How does a small helical protein grip a surface where greasy side chains lie among carboxylates and exposed loop backbone? That is the problem posed by this site on ribonuclease Z from Flavobacteriaceae, since any polar group a binder covers needs something to replace the water it loses.

Target sequence: MEITRKDNYSILTYDSGDMADFATYLTKHHTDFEKDNVIVDVLDHGDLDVKELLMFLEISDLHRANKRSFVIASNPVSVENLPQELMIAPTLREAEDIINMEELERELGF

Starting minibinder, 82 residues: QRRERRRRSSRHRFRKRILKRFLNKLEEFEGEDSDMVEELDEALENLEDGDPGDDDFREVIRQIIELFREAREDRRDEEDDQ

Modelled complex:
């Protein structure tokens, strides 16, 4: 996993191995990132299916309960069965836009 | 080609759901009188009917961000008047 830190978010980049192990690692070590808005960059993996994206739901819930954004940068073939609270963006630029929108939303008290 | 078309169609539907969520929250903050939120909601629905590119969705996102920034500025001005 490669970590890229920005002013108001961190990018956690998948680099190799089993996707389930990556998702488990993030959940197990969530306290290392709980104060940051996070983009999980899996764009280089190719197509993730719904089961693989749902593996990130636990860490997403933990992160959002801590009032921080969690966005998966992924370009999946199908998203119909994903919960609405699991934020997925097809590019890093759009993932950043989602974080910016959510930060503003939180400042307004939503 | 079939797989790429499915990915593109799925991406458009997902983008619509996400952006609609933010527009609904802006509507709650702005109230029923927000012409700009209504115009963006119609623009988003019209994009779905066409063959939109990434830049088309990004323009809607940019305008949503601007409306959130304006709402934040109005809130800050009210707090400073105390």
């Amino acid at each position: 996993m490669e970590i890229t830190r920005k002013d108001n978010y961190s990018i956690l980049t998948y680099d190799s191995g089993d996707m389930a192990d990556f998702a488990t690692y993030l959940t197990k070590h969530h306290t290392d990132f709980e104060k940051d808005n996070v983009i999980v960059d899996v764009l280089d993996h190719g197509d993730l299916d719904v089961k693989e994206l749902l593996m990130f739901l636990e860490i997403s819930d933990l992160h959002r309960a801590n009032k921080r954004s969690f966005v998966i940068a992924s370009n999946p073939v199908s998203v119909e069965n994903l919960p609405q609270e699991l934020m997925i963006a097809p590019t890093l630029r759009e993932a950043e836009d989602i974080i910016n929108m959510e930060e503003l939303e939180r400042e307004l008290g939503f | 080609q079939r797989r790429e078309r499915r990915r593109r169609s799925s991406r458009h539907r997902f983008r619509k759901r996400i952006l609609k969520r933010f527009l609904n929250k802006l509507e709650e903050f702005e109230g029923e009188d927000s012409d700009m939120v209504e115009e963006l909601d119609e623009a988003l629905e019209n994009l779905e009917d066409g063959d939109p590119g990434d830049d088309d969705f990004r323009e809607v996102i940019r305008q949503i961000i601007e409306l959130f920034r304006e709402a934040r500025e109005d809130r800050r001005d009210e707090e400073d008047d105390q």

All structures here are computed, so every effect on binding is a prediction rather than a measurement. Binder helix 1 runs from the target loop around Val77 to Phe110 at the target's end, while binder helix 3 follows the target helix spanning Arg93 to Leu108. Changed residues always belong to the binder, and the partners they touch to the target. Each trial modifies the reference, meaning the best design so far.

Trial 1 puts tyrosine in place of Arg7, glutamine in place of Arg13, histidine in place of Arg21 and tryptophan in place of Phe22. The arginines pair with Asp47, Glu80, Glu102 and Glu105, while Phe22 lies against Met87, Met101 and Glu102. The variant scores far below the starting design. No reliable pose emerges, so lost charge pairing and crowding by tryptophan are only possibilities.

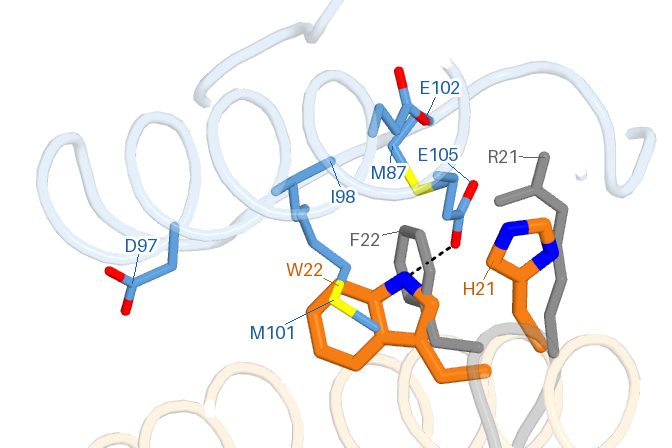
Tryptophan in place of Phe22 and histidine in place of Arg21 near target Met87 and Glu102, with old side chains gray, new ones orange and target residues blue. In every panel, a dashed line is a polar contact in that particular model; the text goes by what most predictions agree on, which may be fewer bonds.

Trial 2 tests glutamate in place of Arg7, alanine in place of Ser10, asparagine in place of Arg13 and glutamine in place of Arg21. These are the same arginines, plus a serine that hydrogen-bonds to the backbone of Val77 and Val79. Predicted affinity decreases. The binder's placement is uncertain, though glutamate might repel Asp47.

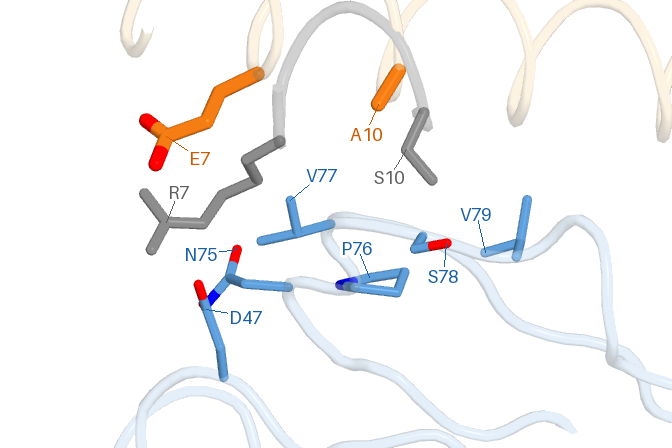
Glutamate in place of Arg7 and alanine in place of Ser10, near target Asp47 and Val77.

Trial 3 has tryptophan in place of Arg58, tyrosine in place of Ile64 and isoleucine in place of Arg72. These helix 3 arginines pair with Asp97 and Glu107, and Ile64 touches Met101. The design comes out far behind in the prediction. Without a dependable pose, added bulk cannot be separated from lost salt bridges.

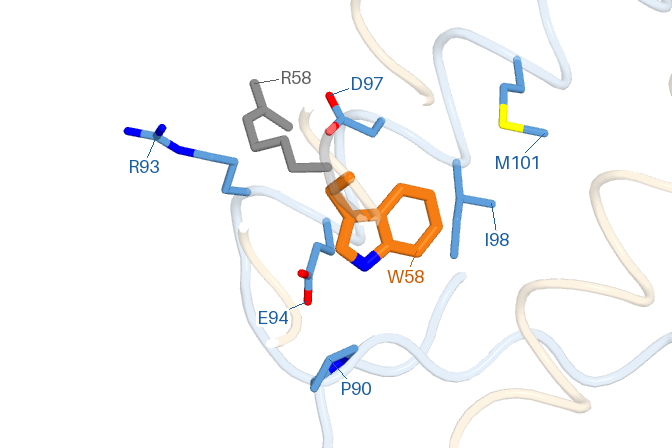
Tryptophan in place of Arg58, near target Arg93 and Asp97.

Trial 4 uses lysine in place of Arg11, tyrosine in place of Phe22, methionine in place of Arg58 and valine in place of Ile65. Arg11 hydrogen-bonds to Asn75, Arg58 pairs with Asp97, and the others meet Met101. It underperforms badly in silico, leaving no trustworthy contacts to explain why.

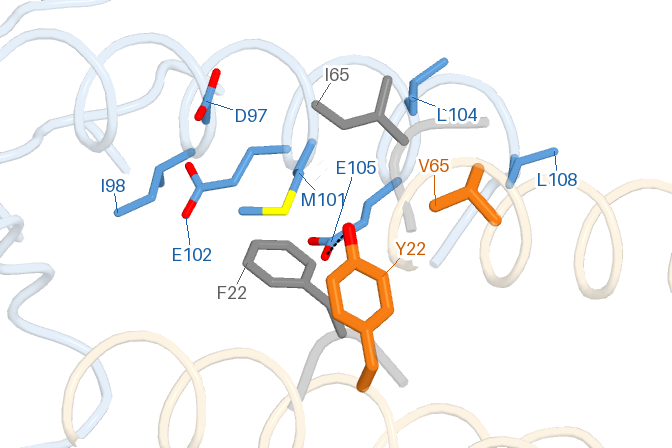
Tyrosine in place of Phe22 and valine in place of Ile65, around target Met101.

Trial 5 puts isoleucine in place of Ser10, the loop's backbone partner, and glutamine in place of Arg69, which rests on Leu104. Predicted affinity increases, and both changes enter the reference. Ile10 lies against Val77 and Ser78, while Gln69 still meets Leu104. Nonpolar cover for the loop may be worth more than serine's hydrogen bonds, although neither change is tested alone.

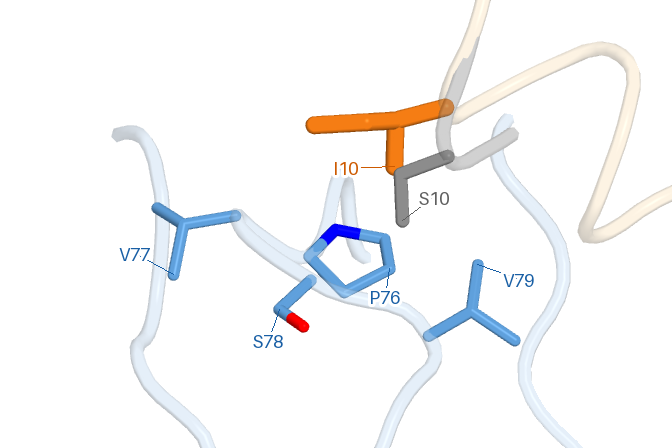
Isoleucine in place of Ser10, beside target Val77 and Ser78.

Trial 6 tries leucine in place of Arg13, which pairs with Glu80, and glutamine in place of Arg21, which touches Met87 and pairs with Glu105. It scores about level with the reference and is not kept. Leu13 meets Val79, and Gln21 grazes Gln84 and Met87. Binder Lys25 gains a salt bridge to Glu105, perhaps compensating.

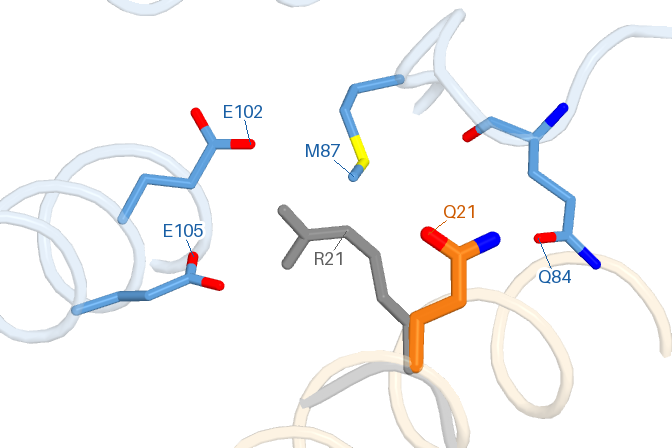
Glutamine in place of Arg21, near target Gln84, Met87 and Glu105.

Trial 7 combines isoleucine in place of Phe14, leucine in place of Arg15, valine in place of Ile64 and proline in place of Ala71. Phe14 sits among Pro76, Val79, Leu82 and Ile88, Arg15 pairs with Glu94, and the others touch Met101 and Leu108 respectively. The result is inferior by the score. Ile14 misses Leu82, Leu15 loses Glu94 and Pro71 leaves Leu108. Any of these could matter, as could proline's tendency to disrupt helices.

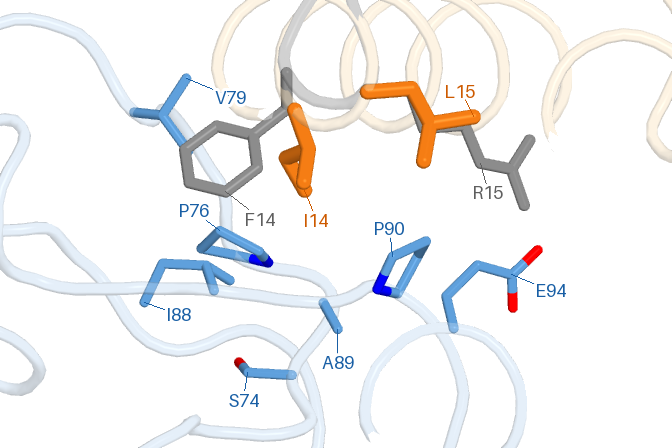
Isoleucine in place of Phe14 and leucine in place of Arg15, near target Ile88 and Glu94.

Trial 8 has methionine in place of Phe14, leucine in place of Phe29 and asparagine in place of Ile65. Phe14 occupies that same loop patch, Phe29 covers Leu108 and Phe110, and Ile65 touches Met101. This scores below the reference. The binder shifts, with Met14 on Met87 and Ile88, Leu29 on Phe110 and Asn65 on Leu104. A flexible chain may locate the loop less precisely than a ring does.

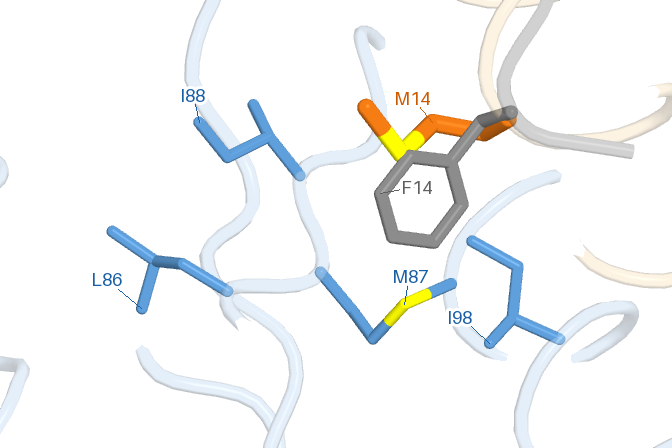
Methionine in place of Phe14 near target Met87 and Ile88, with the old binder overlaid on the new pose.

Trial 9 brings glutamate in place of Asp54, phenylalanine in place of Ile61, threonine in place of Phe68 and leucine in place of Gln69. Asp54 hardly reaches Thr91, Ile61 touches Asp97, Phe68 spans Leu104, Glu105 and Leu108, and Gln69 meets Leu104. The variant outperforms the reference in silico and replaces it. Glu54 hydrogen-bonds to Thr91 and pairs with Arg93, despite nearby Glu94, and binder Asp55 also engages Arg93. Phe61 covers Asp97, Ile98 and Met101, Thr68 meets Met101 and Leu104, and Leu69 keeps Leu104. Longer reach at 54 and broader packing at 61 plausibly contribute.

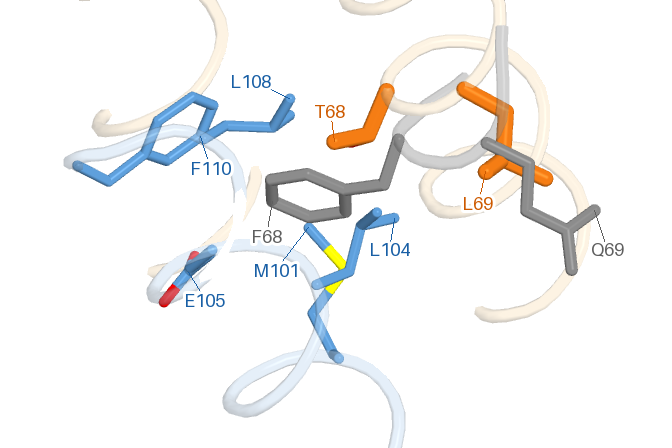
Threonine in place of Phe68 and leucine in place of Gln69, near target Met101 and Leu104.

Trial 10 tests arginine in place of Lys25, which pairs with Glu105 and touches Phe110, and alanine in place of Glu30, which has no lasting partner. Predicted affinity is essentially unchanged, so the reference stays. Arg25 keeps both partners and Ala30 finds none, suggesting that either cation serves at 25.

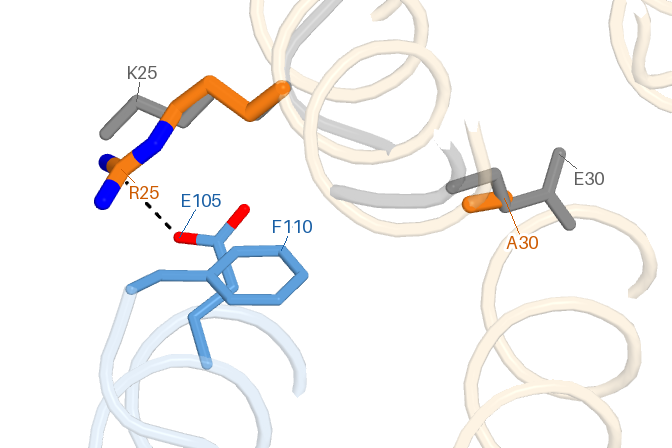
Arginine in place of Lys25 and alanine in place of Glu30, with target Glu105 and Phe110.

Trial 11 puts glutamine in place of Arg7, leucine in place of Asp41 and phenylalanine in place of Ile65. Arg7 pairs with Asp47, Asp41 lies off the interface on helix 2, and Ile65 now only brushes Met101 and Leu104. The design comes out ahead in the prediction and becomes the reference. Gln7 hydrogen-bonds to Asp47, Leu41 remains without a partner, and Phe65 lies across Asn100, Met101 and Leu104. The ring probably fills space that isoleucine leaves open, though its share is not isolated.

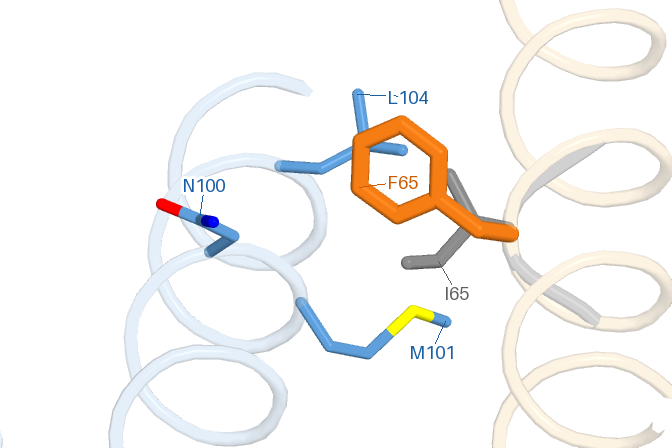
Phenylalanine in place of Ile65, beside target Asn100, Met101 and Leu104.

Trial 12 uses arginine in place of Ile10, glutamine in place of Glu54, serine in place of Phe61 and phenylalanine in place of Arg72. Ile10 covers Pro76 through Ser78, Phe61 covers Asp97 and Met101, and Glu54 and Arg72 pair with Arg93 and Glu107. Predicted affinity decreases sharply. Arg10 holds only Val77, Gln54 keeps Thr91 but loses Arg93, Ser61 scarcely reaches its partners, and Phe72 retains just Leu108. Losses of packing and charge pairing likely add up.

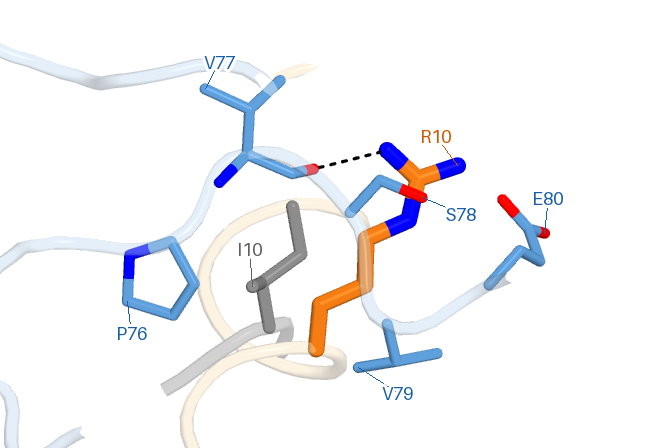
Arginine in place of Ile10, beside target Pro76 through Glu80.

Trial 13 has glutamine in place of Arg13, now resting on Val79, and histidine in place of Arg15, which touches Pro90 and pairs with Glu94. It underperforms in silico. Both keep their neighbors, but His15 offers Glu94 a hydrogen bond instead of a salt bridge. Histidine is mostly neutral, so the missing charge is a reasonable suspect.

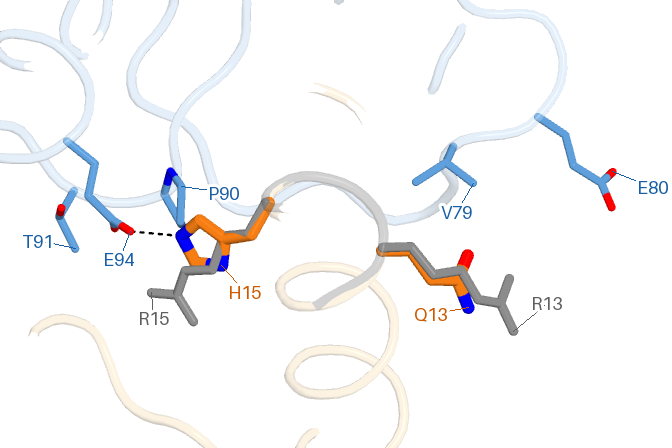
Histidine in place of Arg15 and glutamine in place of Arg13, near target Val79 and Glu94.

Trial 14 tries alanine in place of Leu26, tryptophan in place of Phe29 and leucine in place of Glu54. Leu26 grazes Phe110, Phe29 covers Leu108 and Phe110, and Glu54 pairs with Arg93. The variant scores below the reference. Ala26 loses contact, Trp29 keeps both partners, and Leu54 rests on Thr91 and Glu94. Target Arg93 loses its bridges to binder positions 54 and 55, which may explain the decline.

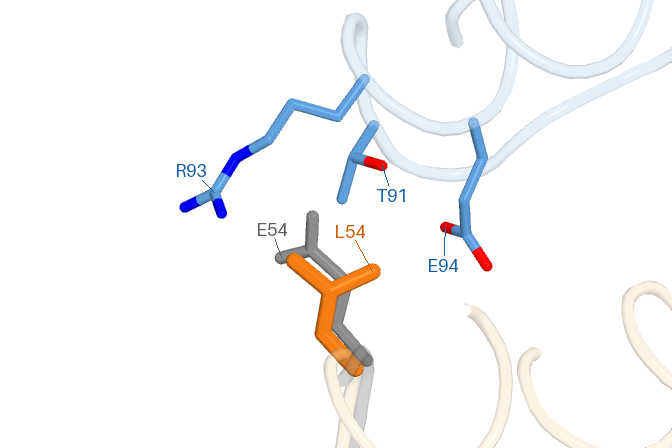
Leucine in place of Glu54, near target Thr91, Arg93 and Glu94.

Trial 15 puts asparagine in place of both Phe29, on Leu108 and Phe110, and Asp55, paired with Arg93. The prediction is roughly a tie, and the reference stands. Asn29 still touches Phe110, while Asn55 only skims Arg93. Apparently the ring and this bridge are dispensable while binder Glu54 remains.

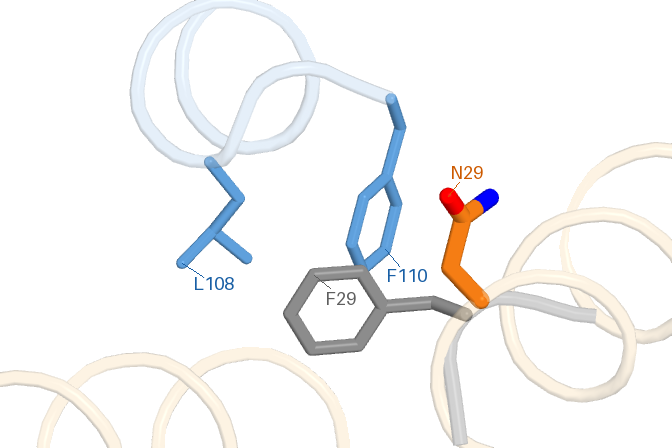
Asparagine in place of Phe29, beside target Leu108 and Phe110.

Trial 16 combines phenylalanine in place of Arg3, leucine in place of Phe14 and isoleucine in place of Glu54. Arg3 pairs with Asp47, Phe14 nestles into the loop, and Glu54 pairs with Arg93. This is far inferior by the score. The binder adopts a different pose, with Phe3 on Asn75, Leu14 on Ile98 and Ile54 on Glu94, Asp97 and Met101. The old residues presumably help set its alignment.

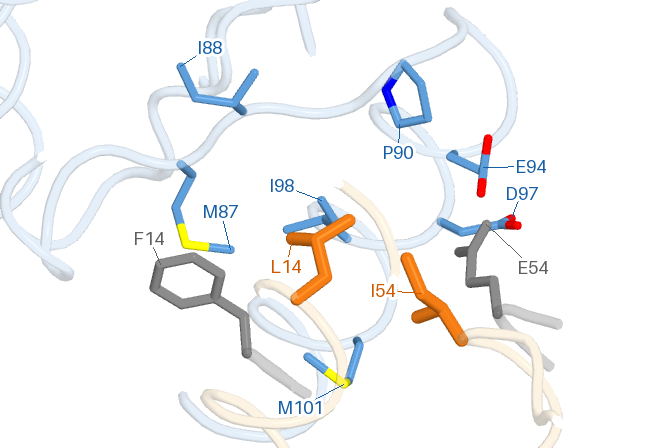
Leucine in place of Phe14 and isoleucine in place of Glu54 near target Glu94 and Ile98, with the old binder overlaid on the new pose.

Trial 17 tests arginine in place of Ile10, histidine in place of Arg13, alanine in place of Arg15 and tyrosine in place of Phe29. The originals touch, in order, Pro76 through Ser78, Val79, Pro90 with Glu94, and Leu108 with Phe110. It comes out behind in the prediction. Arg10 touches Val77 and pairs with Asp47, and Tyr29 keeps its partners, but His13 and Ala15 make only glancing contact. Thinner loop packing and the loss of Arg15 may outweigh the new pairing.

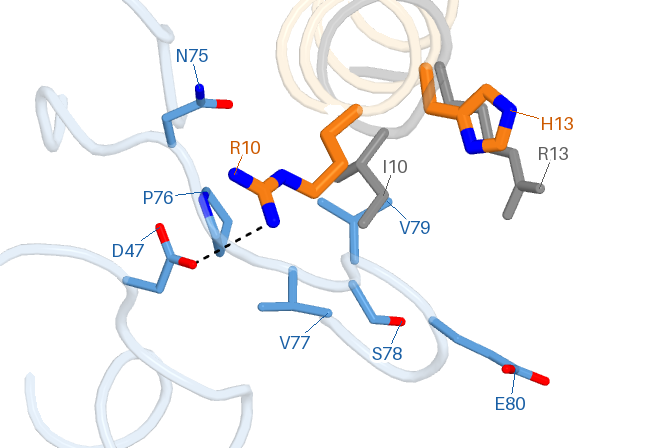
Arginine in place of Ile10 and histidine in place of Arg13, near target Asp47, Val77 and Val79.

Trial 18 brings phenylalanine in place of Gln7, lysine in place of Arg13, tyrosine in place of Arg17 and glutamate in place of Ile64. Gln7 hydrogen-bonds to Asp47 and Arg17 to the Leu82 backbone, while Arg13 touches Val79 and Ile64 brushes Met101. Predicted affinity decreases greatly, and no convincing pose is found. Lost hydrogen bonds or a carboxylate buried near Met101 could be responsible.

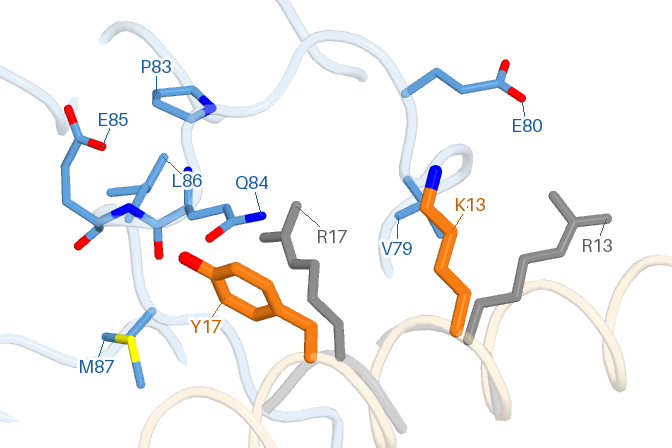
Tyrosine in place of Arg17 and lysine in place of Arg13, overlaid on the earlier pose near target Val79 and Leu82.

Trial 19 uses aspartate in place of Arg11, threonine in place of Ile18, histidine in place of Phe22 and arginine in place of Lys25. Arg11 touches Pro90, Ile18 meets Met87 and Ile98, Phe22 covers Ile98, Met101 and Glu105, and Lys25 pairs with Glu105. The variant scores above the reference, and all four changes are kept. Asp11 hydrogen-bonds to Asn75, Thr18 retains Ile98, and His22 touches Met101 while hydrogen-bonding to Glu105. Arg25 keeps the salt bridge, and binder Arg13 regains Glu80. Better polar matching may be the reason, since Arg25 brings no evident gain in trial 10.

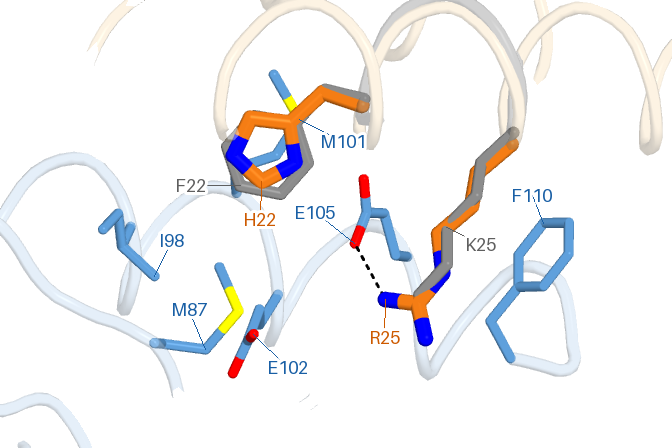
Histidine in place of Phe22 and arginine in place of Lys25, near target Met101, Glu105 and Phe110.

That design is the best overall. It carries the changes from trials 5, 9, 11 and 19, has a confidently modeled interface and scores far above the start.

Final sequence: QRRERRQRSIDHRFRKRTLKRHLNRLEEFEGEDSDMVEELLEALENLEDGDPGEDDFREVFRQIFELTLEAREDRRDEEDDQ

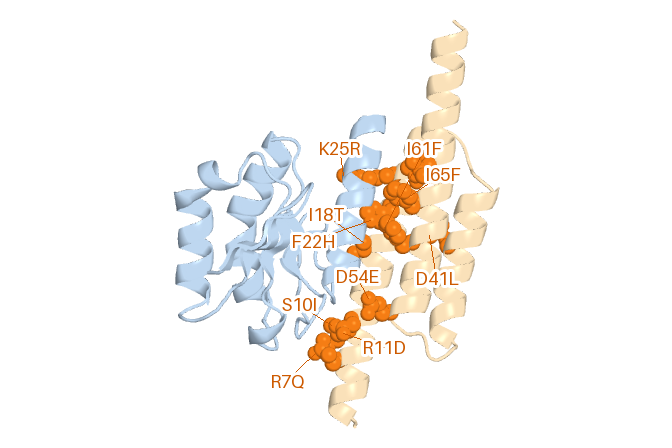
The whole final complex, with the target pale blue, the binder pale orange and side chains that differ from the start as orange spheres.

Because the changes come in groups, preferences at single positions remain inferences. On binder helix 1, the predictions favor isoleucine at 10 and phenylalanine at 14 against the target loop, with Arg15 paired to target Glu94 and Arg17 bonding to loop backbone. Position 22 suits a compact ring that can touch target Met101 and hydrogen-bond to Glu105, beside a cation at 25. On helix 3, they favor glutamate at 54 for target Thr91 and Arg93, and phenylalanines at 61 and 65 around target Met101. Binder Arg58 and Arg72 flank those rings, pairing with target Asp97 and Glu107.

Binder positions 13, 21, 29 and 55 look more forgiving. The predictions disfavor combinations that remove the ring at 14, neutralize 15 or 54, replace Arg58, or put arginine at 10, an aromatic at 7 or a ring larger than phenylalanine's at 22. Overall they favor close nonpolar packing on the target's loop and helix, with matching charges and hydrogen bonds around the edges.